Q: What is the target, and where does the binder sit?

A: It is the very short patch repair endonuclease of Alphaproteobacteria, a DNA repair enzyme, possibly just one domain of it. A nanobody is modelled against two helices and the neighbouring loops. All structures and outcomes here are computed predictions, not laboratory measurements.

Q: The target reads: MADTLDKQQRSALMSRIGPSNSKPEMAVRSCLHGLGFRFGLHNSRLLGTPDIVLRKHKTLVFVHGCFWHRHTGCRKATSPKTRVEFWQDKFLANVRRDRRVRRKLRADGWRVITVWECQTVERDRLIKLLARHLSFNRN

The starting nanobody, numbered sequentially rather than by an antibody scheme, reads: QVQLQESGGGLVQPGGSLRLSCAASGTTIRFDSLGWYRQAPGKERELVASIFVKSYTVYAESVEGRFTISRDNVKNTLYLQMNSLKPEDTAMYYCRDYESDSWGQGTQVTVSS

Modelled complex:
């Protein structure tokens, strides 16, 4: 077999783009629809290419994989046991980029919501999370 | 843009009840996702309760079990039934339509002996 590990690591590096229409993303879209919201998808003209755009509410939703985006305290944010320094550098870069993207979007007047993949497993909990975020007001 | 007008506020003793109403007017086509907020003097406006499509509701912890949000889609009216009122419920109460992000002008609720 060709160097499958390098291919998988290359695919993981491209995770900053993220797979569109992933199961976590579809769960979030389903819940937003159930709450009565209209939204657009994957706006590449916005920094970070948010997964979901609630334009009428000036709100962006990022659906983050816990492993790639380093969800603190999450069981899914495991650490690879090989090439440790390489992965630590990539994770650090992801975290810093995510923070910078959120900060810049918020400076442009957007409200930015992050939903972690582990938060999308149970629909009832996901609905409550989204409803609370969407009930808050930027006064 | 939808226009919202709250009513039903007033002075009530602790333990008492009030029912707030929020009437929508203008060219509203939907009255699906709505909320009640309140603002006490010197504090920021805070969520009290929300109601969404299919009557899914969310309550602030401080009012859960005492307040009930509801709506009448025929009359385009949002309600807040407030029971077991406490002095800390004293505030200006506002309704909000989430789709248009419209706010009413508010109705005062004062809970004191």
């Amino acid at each position: 077999m060709a160097d499958t590990l390098d291919k998988q690591q290359r695919s993981a590096l491209m995770s900053r783009i993220g797979p569109s229409n992933s199961k976590p993303e579809m769960a979030v879209r389903s819940c937003l629809h159930g709450l009565g919201f209209r939204f657009g998808l994957h706006n590449s003209r916005l920094l970070g290419t948010p997964d979901i755009v609630l334009r009428k509410h000036k709100t962006l939703v990022f659906v983050h994989g816990c492993f790639w985006h380093r969800h603190t305290g999450c069981r899914k944010a495991t650490s690879p046991k090989t090439r440790v320094e390489f992965w630590q550098d990539k994770f650090l870069a992801n975290v810093r980029r995510d923070r910078r993207v959120r900060r810049k979007l918020r400076a442009d007047g957007w409200r930015v919501i992050t939903v972690w993949e582990c938060q999308t497993v149970e629909r009832d909990r996901l609905i409550k999370l989204l409803a609370r975020h969407l009930s808050f007001n930027r006064n | 843009q939808v226009q919202l007008q709250e009513s039903g506020g007033g002075l009530v003793q602790p333990g008492g009840s009030l029912r707030l109403s929020c009437a929508a007017s203008g060219t509203t086509i939907r009255f699906d996702s709505l909320g009640w907020y309140r603002q006490a003097p010197g504090k920021e406006r805070e969520l009290v309760a929300s109601i969404f499509v299919k009557s899914y509701t969310v309550y602030a912890e401080s009012v859960e079990g005492r307040f009930t949000i509801s709506r009448d889609n025929v009359k385009n009216t949002l309600y807040l039934q407030m029971n077991s009122l406490k002095p800390e419920d004293t505030a200006m109460y506002y309704c909000r339509d989430y789709e248009s992000d419209s706010w009413g002008q508010g109705t005062q609720v004062t809970v004191s002996s």

What does F52L+Y56R+Y59G do? In the binder's CDR2, F52 rests against target L35, F37 and A131, Y56 meets target I127, and Y59 grazes target R132.

A: Predicted affinity falls, and no reliable pose emerges. Losing aromatic cover over a hydrophobic patch may be responsible, though the mutations cannot be separated.

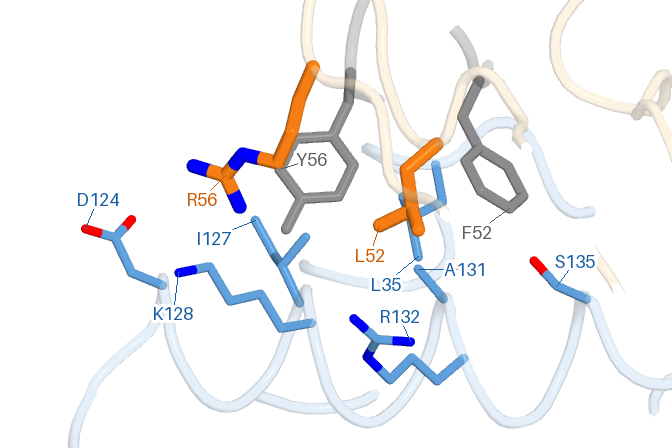
F52L and Y56R near target L35, I127 and A131, overlaid on the earlier pose, with old side chains gray, new ones orange and target residues blue. Throughout, dashed lines are the polar contacts of just the one model drawn; the text goes by what most predictions agree on, which may be fewer bonds.

Q: And S33W+Y56W? Binder S33, in CDR1, hydrogen-bonds to the backbone of target L35, while binder Y56 contacts target I127.

A: This variant is inferior by the score, and its placement is uncertain. Either tryptophan could be too bulky.

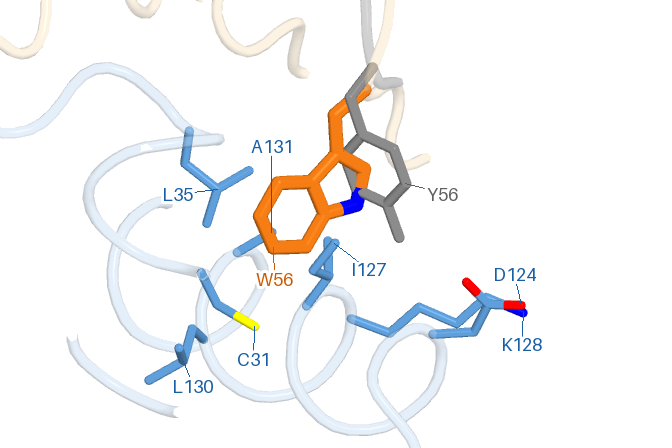
Y56W near target L35 and I127, overlaid on the earlier pose.

Q: Binder V58 lies against target R132. What about V58Q?

A: Predicted affinity drops, with no dependable pose. The position probably prefers a nonpolar group against the hydrocarbon stretch of that arginine.

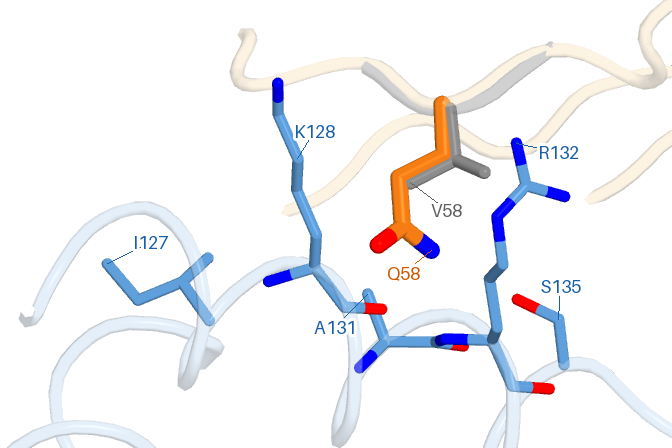
V58Q near target A131 and R132, overlaid on the earlier pose.

Q: What of V53I+V58L? In CDR2, V53 touches target L35 and G36, and V58 touches target R132.

A: Predicted affinity rises, making this the running best. Binder I53 keeps only target G36, but binder L58 spans target K128, A131 and R132, plausibly thanks to its longer reach. Binder F52 adds target L134, and binder K54 gains target L35 and a hydrogen bond to the target's H33 backbone. Binder S33 and Y98 lose backbone hydrogen bonds, and binder R30 no longer sits near the like charge of target R38. Neither mutation can claim sole credit.

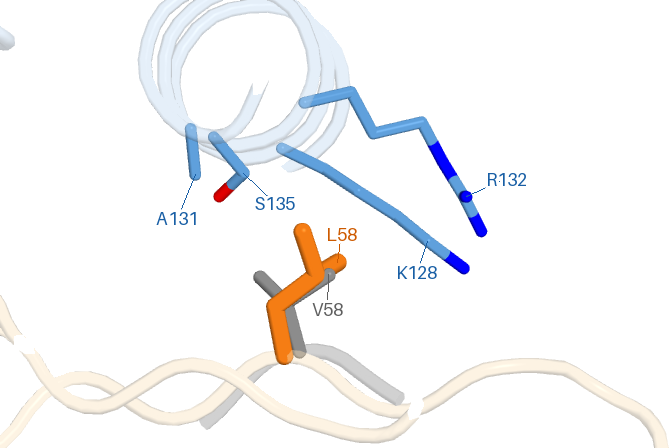
V58L beside target K128, A131 and R132.

Q: From there, how does I53P+K54R+Y98D fare? Binder I53 touches target G36, and binder K54 meets target L35, G36 and the H33 backbone. Y98, in CDR3, contacts target S135 and has a backbone hydrogen bond with target R138.

A: It is far superior by the score and becomes the running best. Binder P53 stays on target G36, while binder R54 lies along target G34, L35 and G36, bonding backbone to backbone with L35. Binder D98 forms a salt bridge with target R111. Binder E99 gains a hydrogen bond to target H57, and binder R96 loses one to the target's S135 backbone. A stiffer CDR2 and better charge pairing may both contribute.

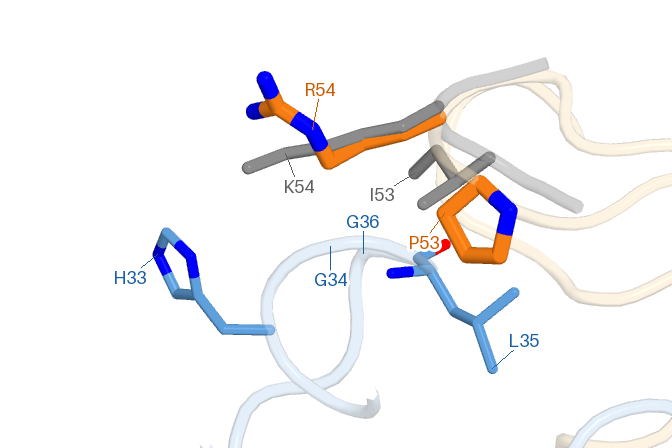
K54R and I53P beside target H33, G34, L35 and G36.

Q: What happens with S33K+F52V+P53V? Binder S33 now just brushes target F37 and H57, binder F52 covers target L35, F37, A131 and L134, and binder P53 meets target G36.

A: Predicted affinity falls sharply, and the pose is unresolved. Valine at 52 likely underfills the hydrophobic patch, though the other mutations may also hurt.

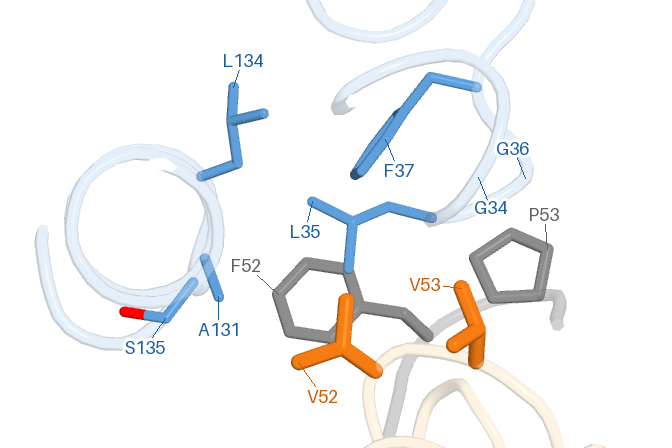
F52V and P53V near target L35, G36, F37 and L134.

Q: And S33Q+L58Q+R96K? Binder S33 skims target F37 and H57, binder L58 spans target K128, A131 and R132, and R96, in CDR3, sits near the like-charged target R111.

A: The variant is far inferior by the score. Binder Q33, Q58 and K96 hydrogen-bond to the target's L134 backbone, S135 and N137, respectively. However, Q58 retains only A131 of leucine's partners, and binder E99 stops nestling against target H57. The new bonds apparently cannot repay the lost packing.

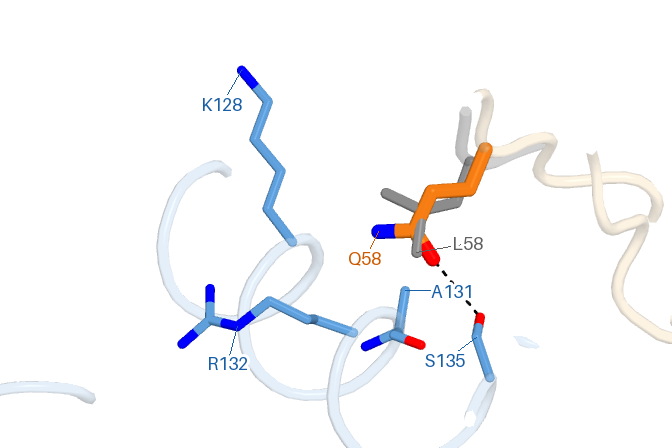
L58Q beside target K128, A131, R132 and S135.

Q: How about S50Y+F52H+R54Q? Binder S50 hydrogen-bonds to target S135, binder F52 fills the patch around target F37, and binder R54 follows target G34 to G36.

A: Predicted affinity plunges, leaving no trustworthy pose. Tyrosine may crowd the serine's place, and histidine is more polar than phenylalanine, but no single cause is isolated.

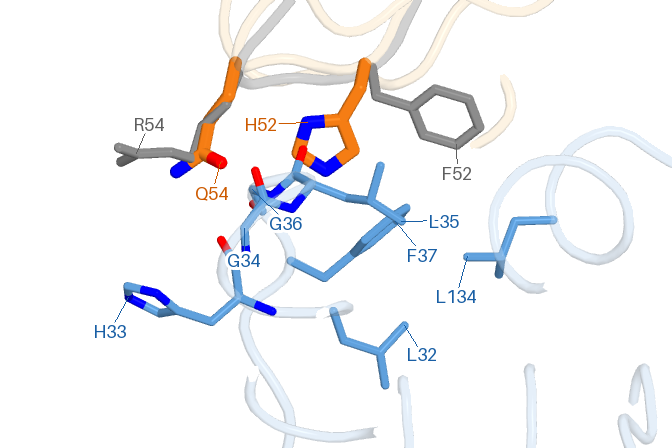
R54Q and F52H near target G34, L35 and F37, overlaid on the earlier pose.

Q: What does L58K do alone, where leucine meets target K128, A131 and R132?

A: By the score it is far inferior, with no settled placement. A positive charge is probably unwelcome between the target's lysine and arginine.

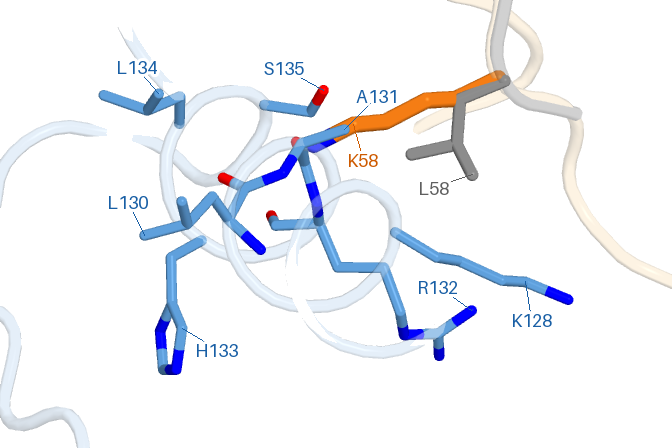
L58K near target K128, A131 and R132, overlaid on the earlier pose.

Q: And Y56R+L58G? Binder Y56 now touches target L35, I127 and A131, beside binder L58 on target K128, A131 and R132.

A: There is a steep fall in predicted affinity and no credible pose. Arginine brings charge to a greasy surface and glycine removes a side chain, so either could undermine the packing.

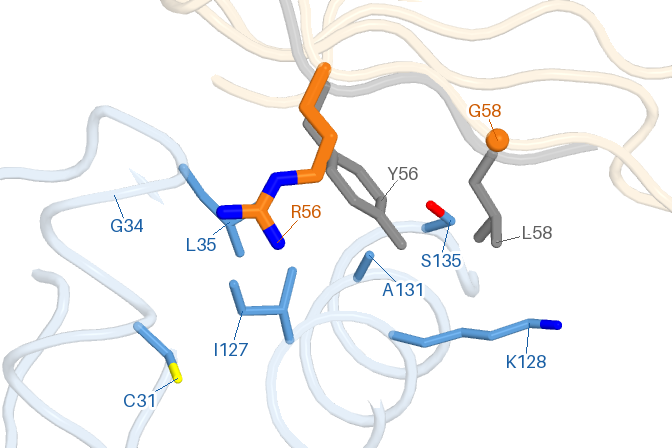
Y56R and L58G near target L35, I127, K128 and A131, overlaid on the earlier pose.

Q: Binder P53 sits against target G36. What about P53T?

A: Predicted affinity falls a long way, and the pose becomes doubtful. Valine and isoleucine fit here in earlier designs, so threonine's polarity may be the trouble, or this version of the loop may depend on proline's rigidity.

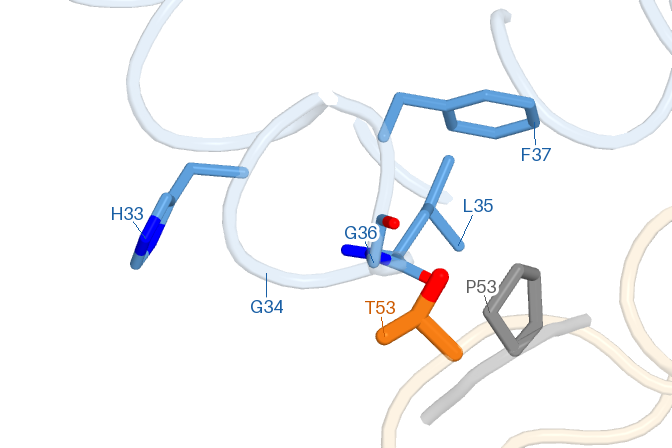
P53T near target L35, G36 and F37, overlaid on the earlier pose.

Q: What follows from S33W+F52K? Binder S33 lightly touches target F37 and H57, and binder F52 contacts target L35, F37, A131 and L134.

A: It is far inferior by the score and cannot be placed reliably. Burying lysine among hydrophobic residues is likely costly, and tryptophan may add crowding.

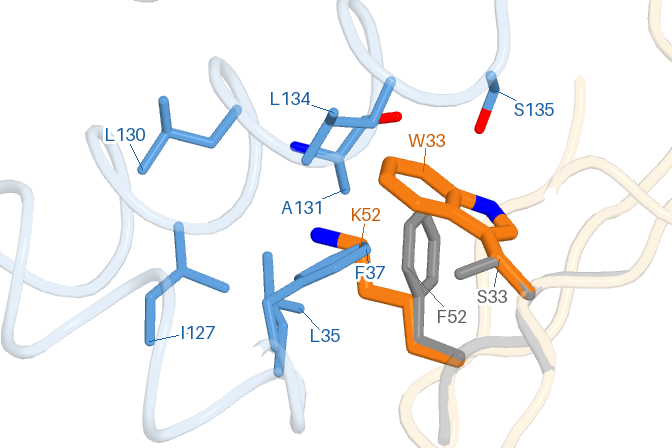
F52K and S33W near target L35, F37 and L134, overlaid on the earlier pose.

Q: D101, in CDR3, has no persistent target contact. What does D101S do?

A: Predicted affinity is essentially unchanged, so the running best stays. Serine finds no lasting partner either, which may explain the indifference, although binder L47 loses touch with target S135.

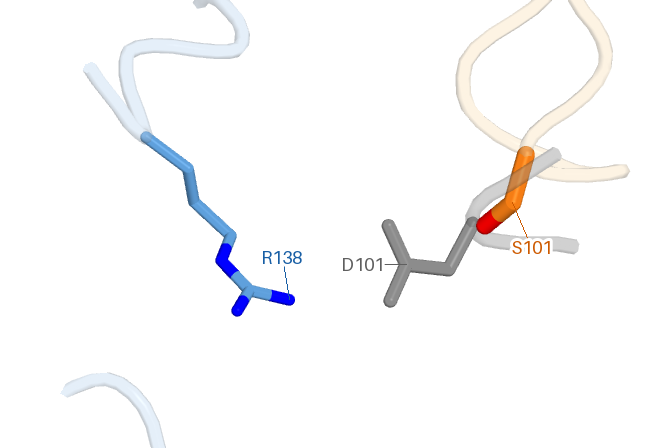
D101S near target R138.

Q: And S33R+R54W? Binder S33 grazes target F37 and H57, while binder R54 runs along target G34 to G36 and bonds with the L35 backbone.

A: Predicted affinity drops heavily, without a convincing pose. Arginine may be too large at 33, or a rigid ring may follow the target's backbone less well than a flexible chain at 54.

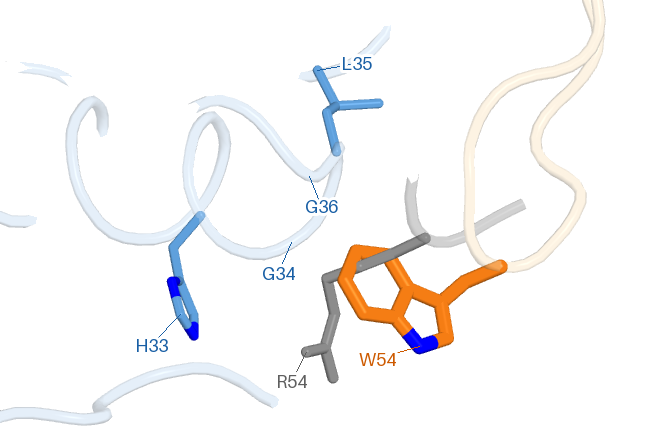
R54W near target H33, G34, L35 and G36.

Q: What about L58W, replacing the leucine against target K128, A131 and R132?

A: This variant proves far inferior by the score. Tryptophan keeps target A131 and R132 but loses K128, suggesting that shape matters as well as hydrophobicity.

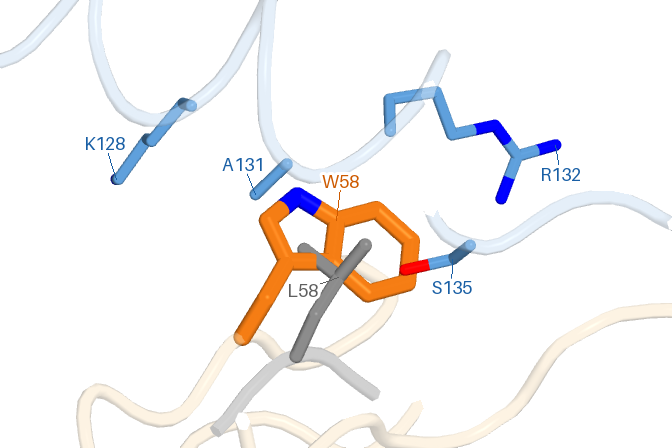
L58W beside target K128, A131 and R132.

Q: Binder E99, in CDR3, leans on and hydrogen-bonds to target H57. What does E99A do?

A: Predicted affinity rises, and this becomes the running best. Binder A99 contacts target K56 and makes a backbone hydrogen bond with target R138, while binder D32 gains a salt bridge to target K56. The smaller side chain perhaps lets the loops settle differently.

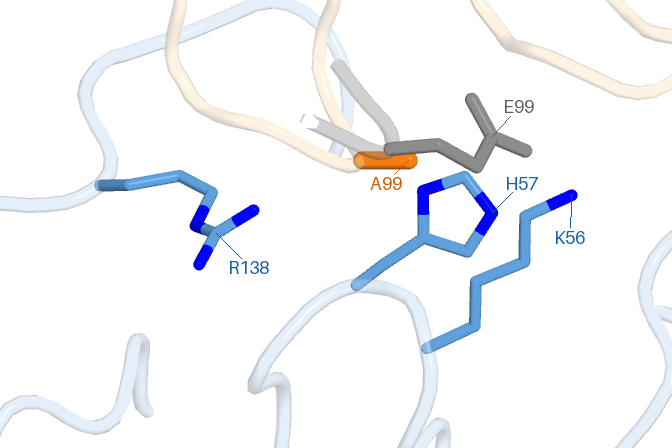
E99A beside target K56, H57 and R138.

Q: Which design is best overall?

A: The one carrying V53P+K54R+V58L+Y98D+E99A. It is far superior to the start by the score, and its interface is predicted with confidence.

Its sequence is: QVQLQESGGGLVQPGGSLRLSCAASGTTIRFDSLGWYRQAPGKERELVASIFPRSYTLYAESVEGRFTISRDNVKNTLYLQMNSLKPEDTAMYYCRDDASDSWGQGTQVTVSS

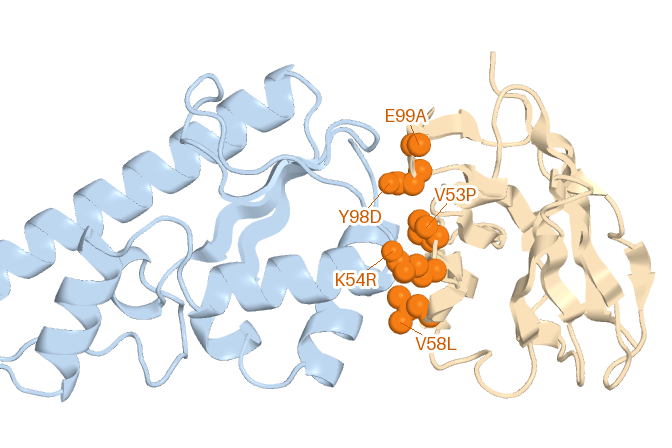
The final complex, with the target pale blue, the binder pale orange and side chains that differ from the start as orange spheres.

Q: What does this target want from a binder?

A: The predictions favor a hydrophobic CDR2 face: aromatic F52 and Y56 over the target's L35, F37, I127, A131 and L134, and a medium aliphatic L58 across target K128, A131 and R132. Binder P53 and R54 follow the target's G34 to G36 stretch, and the small binder S50 hydrogen-bonds to target S135. Around this core, they favor acidic binder D32 and D98 opposite target K56 and R111, with a small residue at 99.

The clearest things to avoid are glutamine, lysine or tryptophan at binder position 58 and threonine at 53. Replacing binder F52 or Y56, or enlarging binder S33, also looks unfavorable, though those mutations appear only in combinations.